# Shaping a minibinder against bacterial hypoxanthine phosphoribosyltransferase

Target sequence: MDKLIFFPKETIEKRIQEIALQIQKDYIGKKFLLLGVLNGAYMFVADLSRVLWEHGCRNFEVDFVGISSYGVGIKSSKKPKLTKDISIDIANRHVLIVEDIIETGFTLQYVYDLLKRRNPLSLKTIVLLSKPEKKQIKRIPEYVGFEVSGNTWVEGYGLDTGGLGRGSPDIFKRNNMD

Starting binder sequence: QSDEPREFSKEEIEQLVREVVEEEGAGGISEKKFQEIVESQMEIQKRLEGLAPYTRTENKRIIRRYLKIVLQ

Predicted complex (target, then binder):
Amino acid sequence: MDKLIFFPKETIEKRIQEIALQIQKDYIGKKFLLLGVLNGAYMFVADLSRVLWEHGCRNFEVDFVGISSYGVGIKSSKKPKLTKDISIDIANRHVLIVEDIIETGFTLQYVYDLLKRRNPLSLKTIVLLSKPEKKQIKRIPEYVGFEVSGNTWVEGYGLDTGGLGRGSPDIFKRNNMD
Amino acid sequence: QSDEPREFSKEEIEQLVREVVEEEGAGGISEKKFQEIVESQMEIQKRLEGLAPYTRTENKRIIRRYLKIVLQ
């Protein structure tokens, strides 16, 4: 089974540079929290935070939530479950949720609703990959890295297949899976 | 002369793939695998859309990573 490089790390880096400049503009004069959704977003958060730092945008904290997509006894529901909560009190903080991929959007909506109840000063979302054809929620991320066809399977750069592949610097697509 | 970012033609990408294959000692690669790498790099370049194009060095780095995958 062949894998094709879909977004090499060099493309990902160029796009993160663009997004970081926009974040820097949007958050001028604001302390904010980069909140990664584990496990998939761990590389994206790390790279985004380093690029922000290099651009001189340094007034941010980093924290994570852990979300599992397995349904408790119900495979077809795929309901999100909180497996690690944030450690920082976000009341009256500017929060930027960092996700690896949005497909149906149920994970994003779950995290958004959970955090909104904690009265952040603002709550926005950045996703590296979006499959707009799969989207089943109305929430639109404020920052989108790339759009990908709904029937394209991707792995690497934090995204896994069966728990493997997250460590690749490149995003691959599966050549013979459509 | 410099390593300026620009769009590379298919013929130029083929030449870069040949250079990487020689540098990695992979001259035994099949024509099918060679063309797979060329086509992959052409698609990767196309997927940049509005992003800055690659330099020659970046193209070769990507090609080298893919060559190592193809040879496994």

The site on this bacterial hypoxanthine phosphoribosyltransferase centers on a hydrophobic strand (L4, I5, F6, F7) that leads through P8 into a helix presenting E10, T11, K14, R15 and E18. Target D170 and F172 lie alongside. The 72-residue binder meets this surface with its second and third helices and the loop between them. All structures here are modeled, and every effect on binding is a prediction drawn from them rather than a measurement.

Each design is made from the best one so far, the incumbent, and compared with it.

## Y54F

Q: Binder loop residue Y54 rests against target E10 and K14 and hydrogen-bonds to T11. What happens when Y54F removes its hydroxyl?

A: Predicted binding is improved, and this design becomes the incumbent. F54 gives up the hydrogen bond but stays against E10 and K14, while the backbone of binder A52 gains a hydrogen bond to K14. Without the hydroxyl, the loop may settle more comfortably on the target helix.

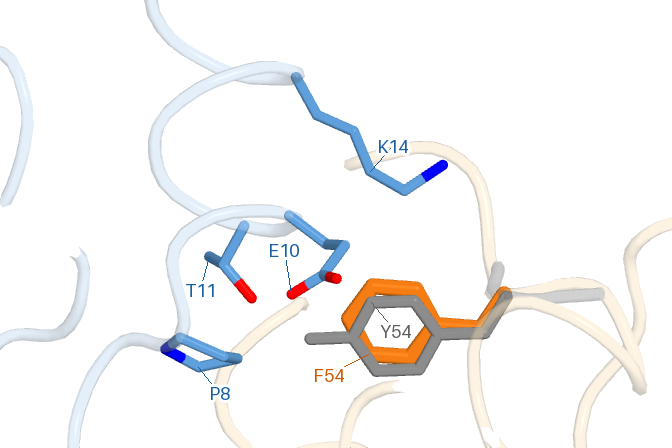
Y54F near target P8, E10, T11 and K14, with the old side chain gray, the new one orange and target residues blue. The close-ups each come from a single predicted structure, whose polar contacts are dashed; the text follows the consensus of the predictions, so the two can differ.

## Y66A

Q: Y66, on the binder's third helix, lies against target L4 and I5. How does the much smaller side chain of Y66A fare?

A: The change is computed to be favorable and joins Y54F in the incumbent. A66 only grazes I5, but binder I69 now reaches that residue. Removing the bulky ring may let the helix fit the strand better.

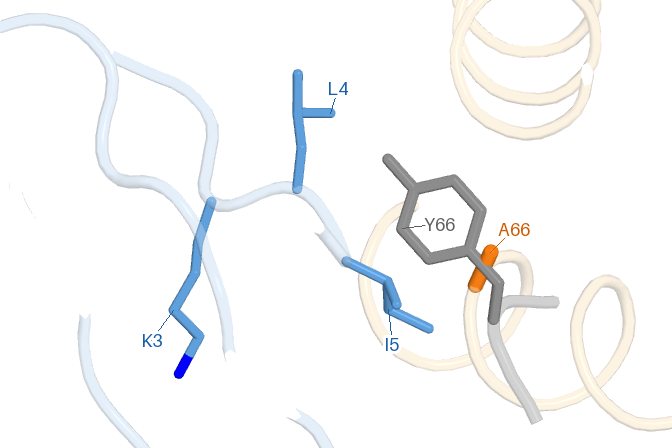
Y66A beside target K3, L4 and I5.

## F54L

Q: Binder F54 covers target E10 and K14. What follows when F54L trades its ring for a branched aliphatic group?

A: Predicted binding is greatly reduced, so F54 stays. L54 makes only glancing contact with E10, T11 and K14. Binder L48 and L51 both lose K14, and L51 shifts from target E18 toward F146. A broad, flat ring probably supports the surrounding packing.

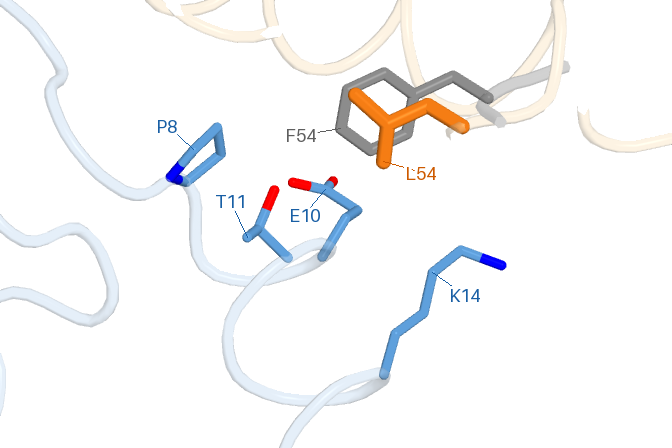
F54L with target P8, E10, T11 and K14.

## R47Y + A66I

Q: R47, on the binder's second helix, lies along target F6 and F7 and hydrogen-bonds to the F6 backbone, while binder A66 skims I5. What does R47Y + A66I do?

A: The pair is predicted to be very harmful and is dropped. Y47 still meets both rings and I66 sits against I5, but the backbone hydrogen bond disappears. Binder I44 also loses I5, and binder E58 loses its salt bridge to K14, although binder E43 gains one to K173. The missing hydrogen bond or renewed bulk at position 66 could be responsible.

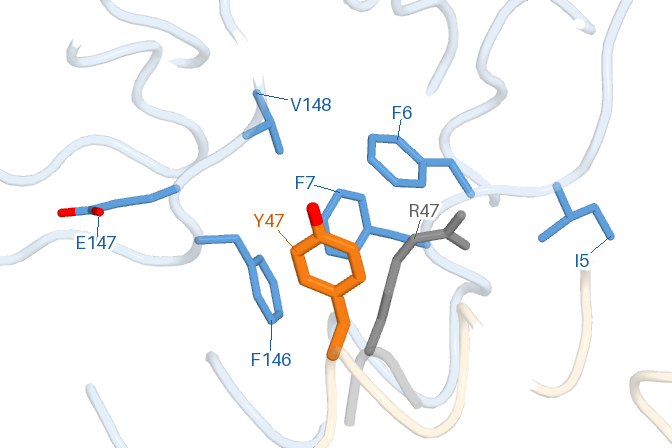
R47Y among target I5, F6, F7 and F146.

## L51I + R61K

Q: Binder loop residue L51 touches target K14, R15 and E18, and R61 in the third helix forms a salt bridge with target E10. How does the chemically conservative L51I + R61K compare?

A: It is computed to be strongly unfavorable, and the incumbent stands. I51 keeps K14 and R15 but misses E18, K61 scarcely reaches E10, and binder L48 loses K14. Altered branching and shorter reach are both plausible causes, and this design cannot separate them.

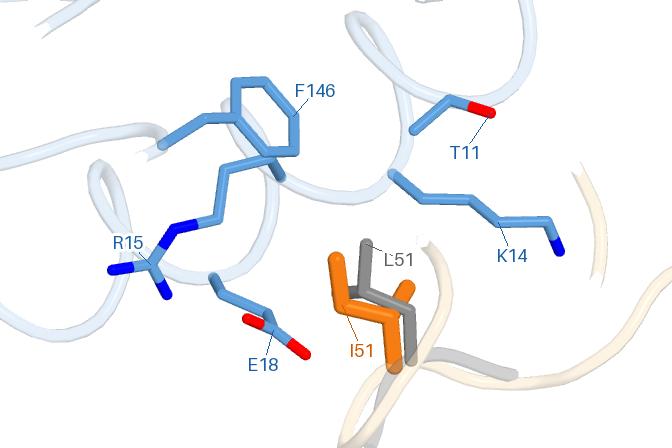
L51I facing target T11, K14, R15, E18 and F146.

## L51V + R65E

Q: Binder L51 spans target K14, R15 and E18, while R65 in the third helix makes salt bridges with target E10 and D170. What comes of L51V + R65E?

A: Together the changes are predicted to be deleterious, and neither is kept. V51 merely brushes T11. E65 touches I5 but loses the salt bridges and puts a negative charge near D170. Repulsion and poorer coverage of the target helix may both contribute.

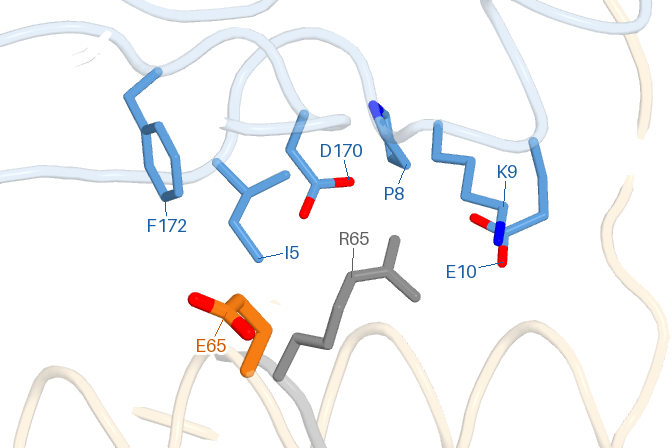
R65E near target I5, K9, E10 and D170.

## E36K

Q: E36, on the binder's second helix, sits near the similarly negative target D2. What is the effect of reversing its charge with E36K?

A: Predicted binding is essentially unchanged, so the incumbent keeps E36. K36 forms a salt bridge with D2 and leans on L4. These contacts bring no clear gain, perhaps because water screens charges at this edge of the site.

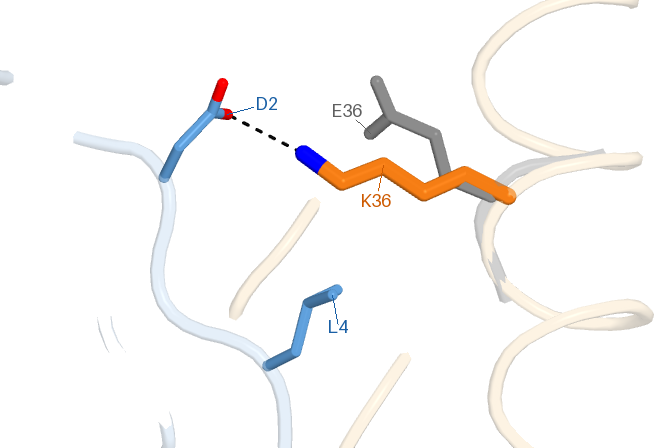
E36K beside target D2 and L4.

## A52G

Q: Binder loop residue A52 hydrogen-bonds through its backbone to target K14. What if A52G takes away its methyl group?

A: The change is predicted to be roughly neutral and is not adopted. G52 hardly contacts K14, and the salt bridge from binder E58 to K14 is lost. The contacts do not explain why this costs so little.

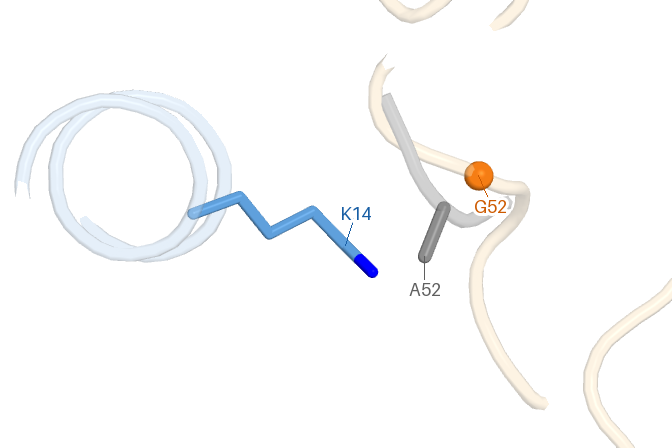
A52G next to target K14.

## L51W

Q: Binder L51 nestles against target K14, R15 and E18. How does the large indole of L51W fare there?

A: It is computed to be unfavorable, and L51 remains. W51 keeps those partners, adds T11 and F146, and hydrogen-bonds to E18. However, binder L48 loses T11 and K14, and binder A52 loses its hydrogen bond. The ring seems to gain contacts at its neighbors' expense.

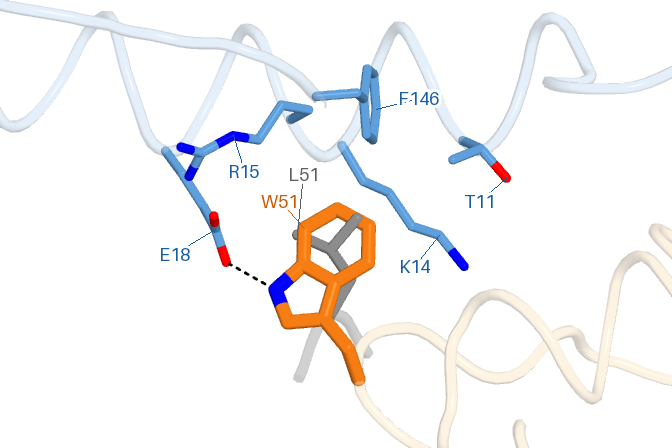
L51W with target T11, K14, R15, E18 and F146.

## I62L

Q: I62, on the binder's third helix, presses against target P8 and E10. What happens when I62L moves the side chain's branch point?

A: Predicted binding is sharply reduced, so I62 is retained. L62 touches P8 but not E10, and binder E58 no longer pairs with K14. Since A52G loses that same salt bridge at little cost, the local fit of isoleucine is the likelier explanation.

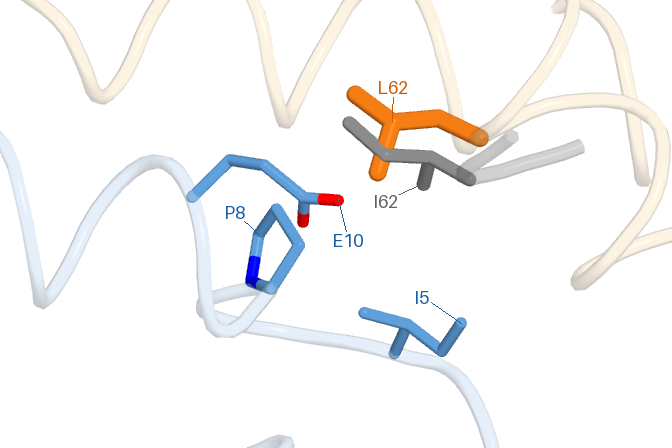
I62L near target I5, P8 and E10.

## L51H

Q: Binder L51 offers a nonpolar surface to target K14, R15 and E18. What does the polar ring of L51H bring?

A: This change is predicted to be highly deleterious and is discarded. H51 contacts R15 and E18 and hydrogen-bonds to E18, but leaves K14. These charged target residues have hydrocarbon stems, and covering them with leucine may be worth more than a hydrogen bond.

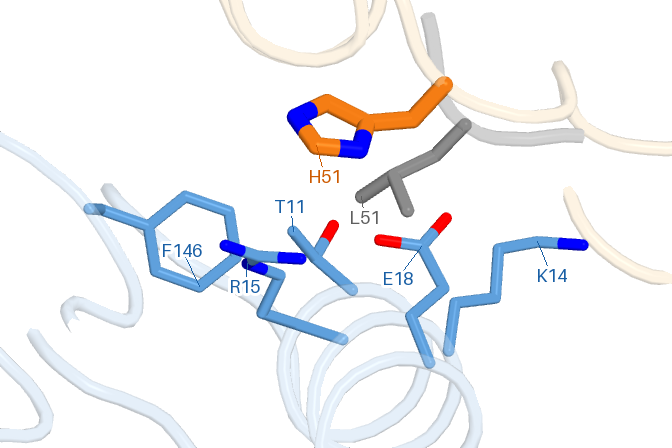
L51H facing target T11, K14, R15, E18 and F146.

## P53E

Q: Binder loop residue P53 has only slight contact with target K14. What results when P53E places an acid near that lysine?

A: The result is computed to be very unfavorable, and P53 stays. No reliable bound arrangement emerges, so new contacts cannot be described. Proline restricts the backbone and may hold this loop in its binding shape.

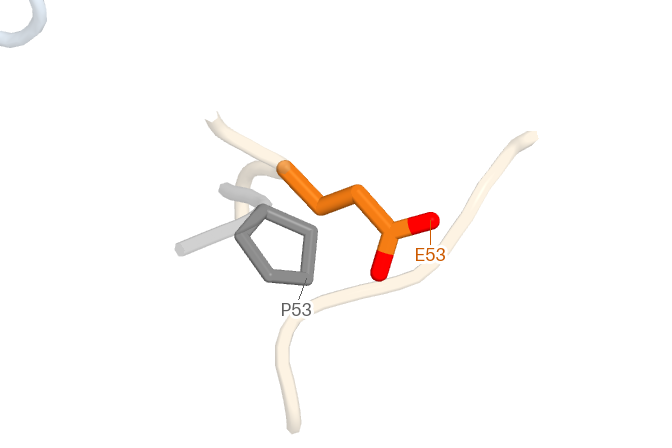
P53E, with no target residue close enough to be drawn.

## F54H

Q: The ring of binder F54 lies over target E10 and K14. How does a smaller, more polar ring perform in F54H?

A: The change is predicted to be harmful, leaving F54 in place. H54 keeps both partners and hydrogen-bonds to T11, but binder L48 and A52 lose their contacts with K14. Tyrosine also bonds to T11 and also trails phenylalanine, suggesting that a nonpolar ring seats the loop best.

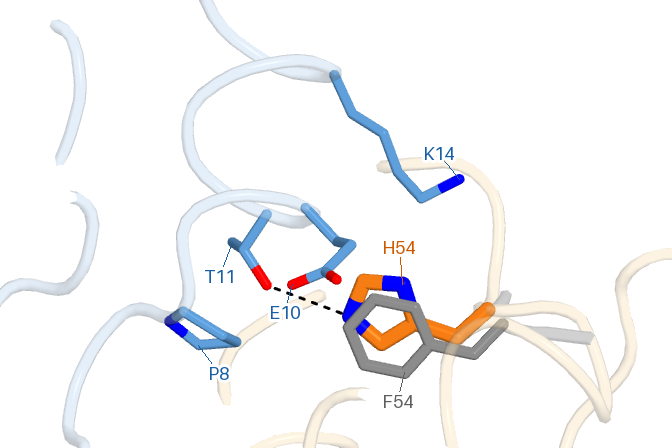
F54H beside target P8, E10, T11 and K14.

## E36Q

Q: Binder E36 still lies close to the negative target D2. Does removing its charge with E36Q matter?

A: The change is predicted to be harmless but offers no clear gain, and it is not kept. Q36 touches L4, while binder R47 comes near the like-charged target K173. As with E36K, relieving repulsion from D2 appears to count for little.

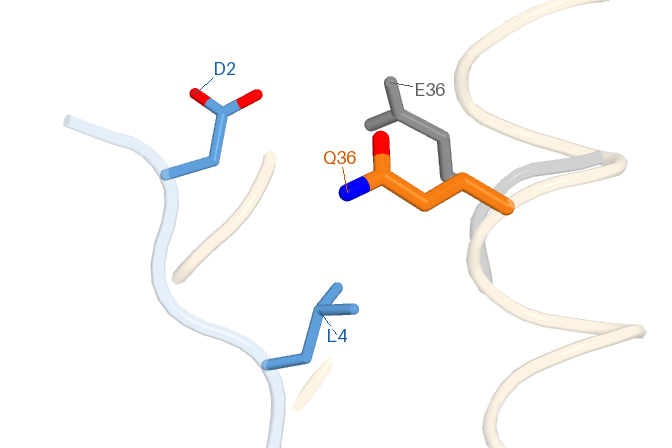
E36Q near target D2 and L4.

## E36L + I69L

Q: Binder E36 neighbors target D2, and I69 in the third helix contacts target I5 and F172. What does leucine at both positions, E36L + I69L, do?

A: The pair is predicted to be beneficial and enters the incumbent. L36 rests on L4, and L69 keeps I5 and F172, although binder R47 and R65 now approach the positive target K173 and K9, respectively. Better hydrophobic fit along the strand is a plausible reason, but neither change can be credited alone.

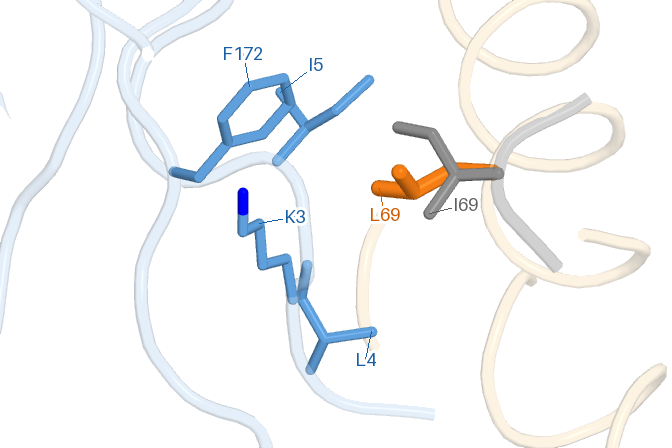
I69L with target K3, L4, I5 and F172.

## L36M

Q: Binder L36 now sits against target L4. What about the longer, more flexible side chain of L36M?

A: Predicted binding is about unchanged, and the incumbent keeps L36. M36 only brushes L4 and N175, which suggests that close packing at this position is not essential.

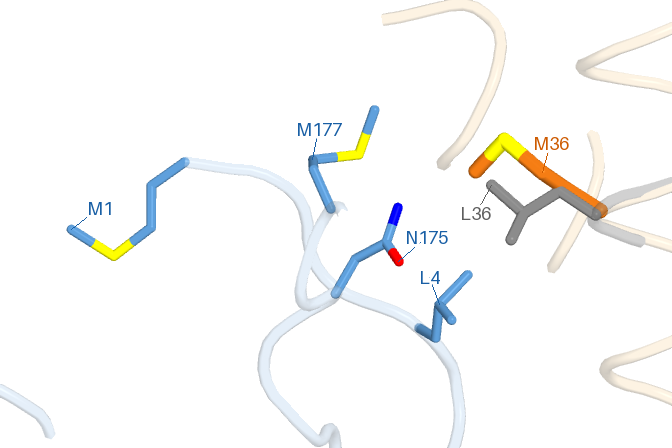
L36M among target M1, L4, N175 and M177.

## E39L + R47L

Q: On the binder's second helix, E39 has no consistent target partner, while R47 contacts target F6 and F7, bonds to the F6 backbone and lies near K173. How does E39L + R47L turn out?

A: The pair is predicted to be severely harmful and is rejected. The complex cannot be modeled with confidence, so there are no contacts to interpret. A leucine side chain cannot replace arginine's hydrogen bond, which fits the result of R47Y + A66I, but E39L may also contribute.

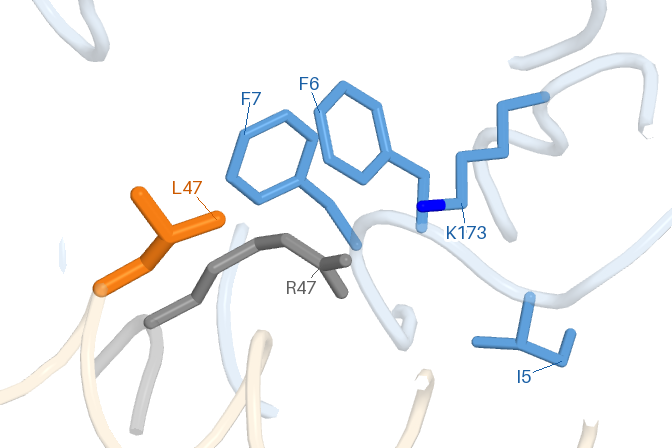
R47L near target I5, F6, F7 and K173.

## The final design

The best design carries E36L + Y54F + Y66A + I69L. Its predicted binding is greatly improved over the start, and its interface is modeled with confidence.

Final binder sequence: QSDEPREFSKEEIEQLVREVVEEEGAGGISEKKFQLIVESQMEIQKRLEGLAPFTRTENKRIIRRALKLVLQ

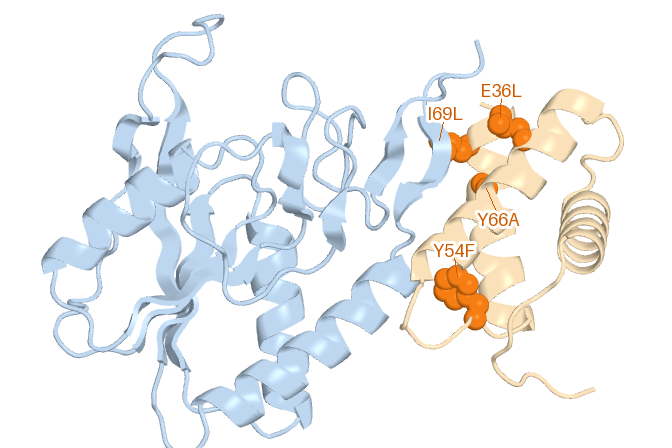
The final complex, with the target pale blue, the binder pale orange and the side chains that differ from the start as orange spheres.

## What this target wants from a binder

On the target helix, the predictions favor well-fitted nonpolar side chains despite the many charges there. Binder L48 covers T11 and K14, L51 spans K14, R15 and E18, F54 lies over E10 and K14, and I62 meets P8 and E10. Binder P53 probably shapes the loop. Around them, binder E58 pairs with target K14, and R65 with target E10 and D170.

Along the target strand, the predictions favor hydrophobic binder residues at 44 and 69 and alanine over tyrosine at 66. Arginine at 47, bonded to the target F6 backbone, also appears preferred, though it is replaced only in paired changes, as are R61 and R65. Binder position 36 tolerates varied chemistry.

The predictions argue against polar rings at binder positions 51 and 54, a nonaromatic leucine at 54, and probably an acid near target D170. Even swapping isoleucine for leucine at 62 is computed to be costly, and a new hydrogen bond or salt bridge does not by itself improve predicted binding.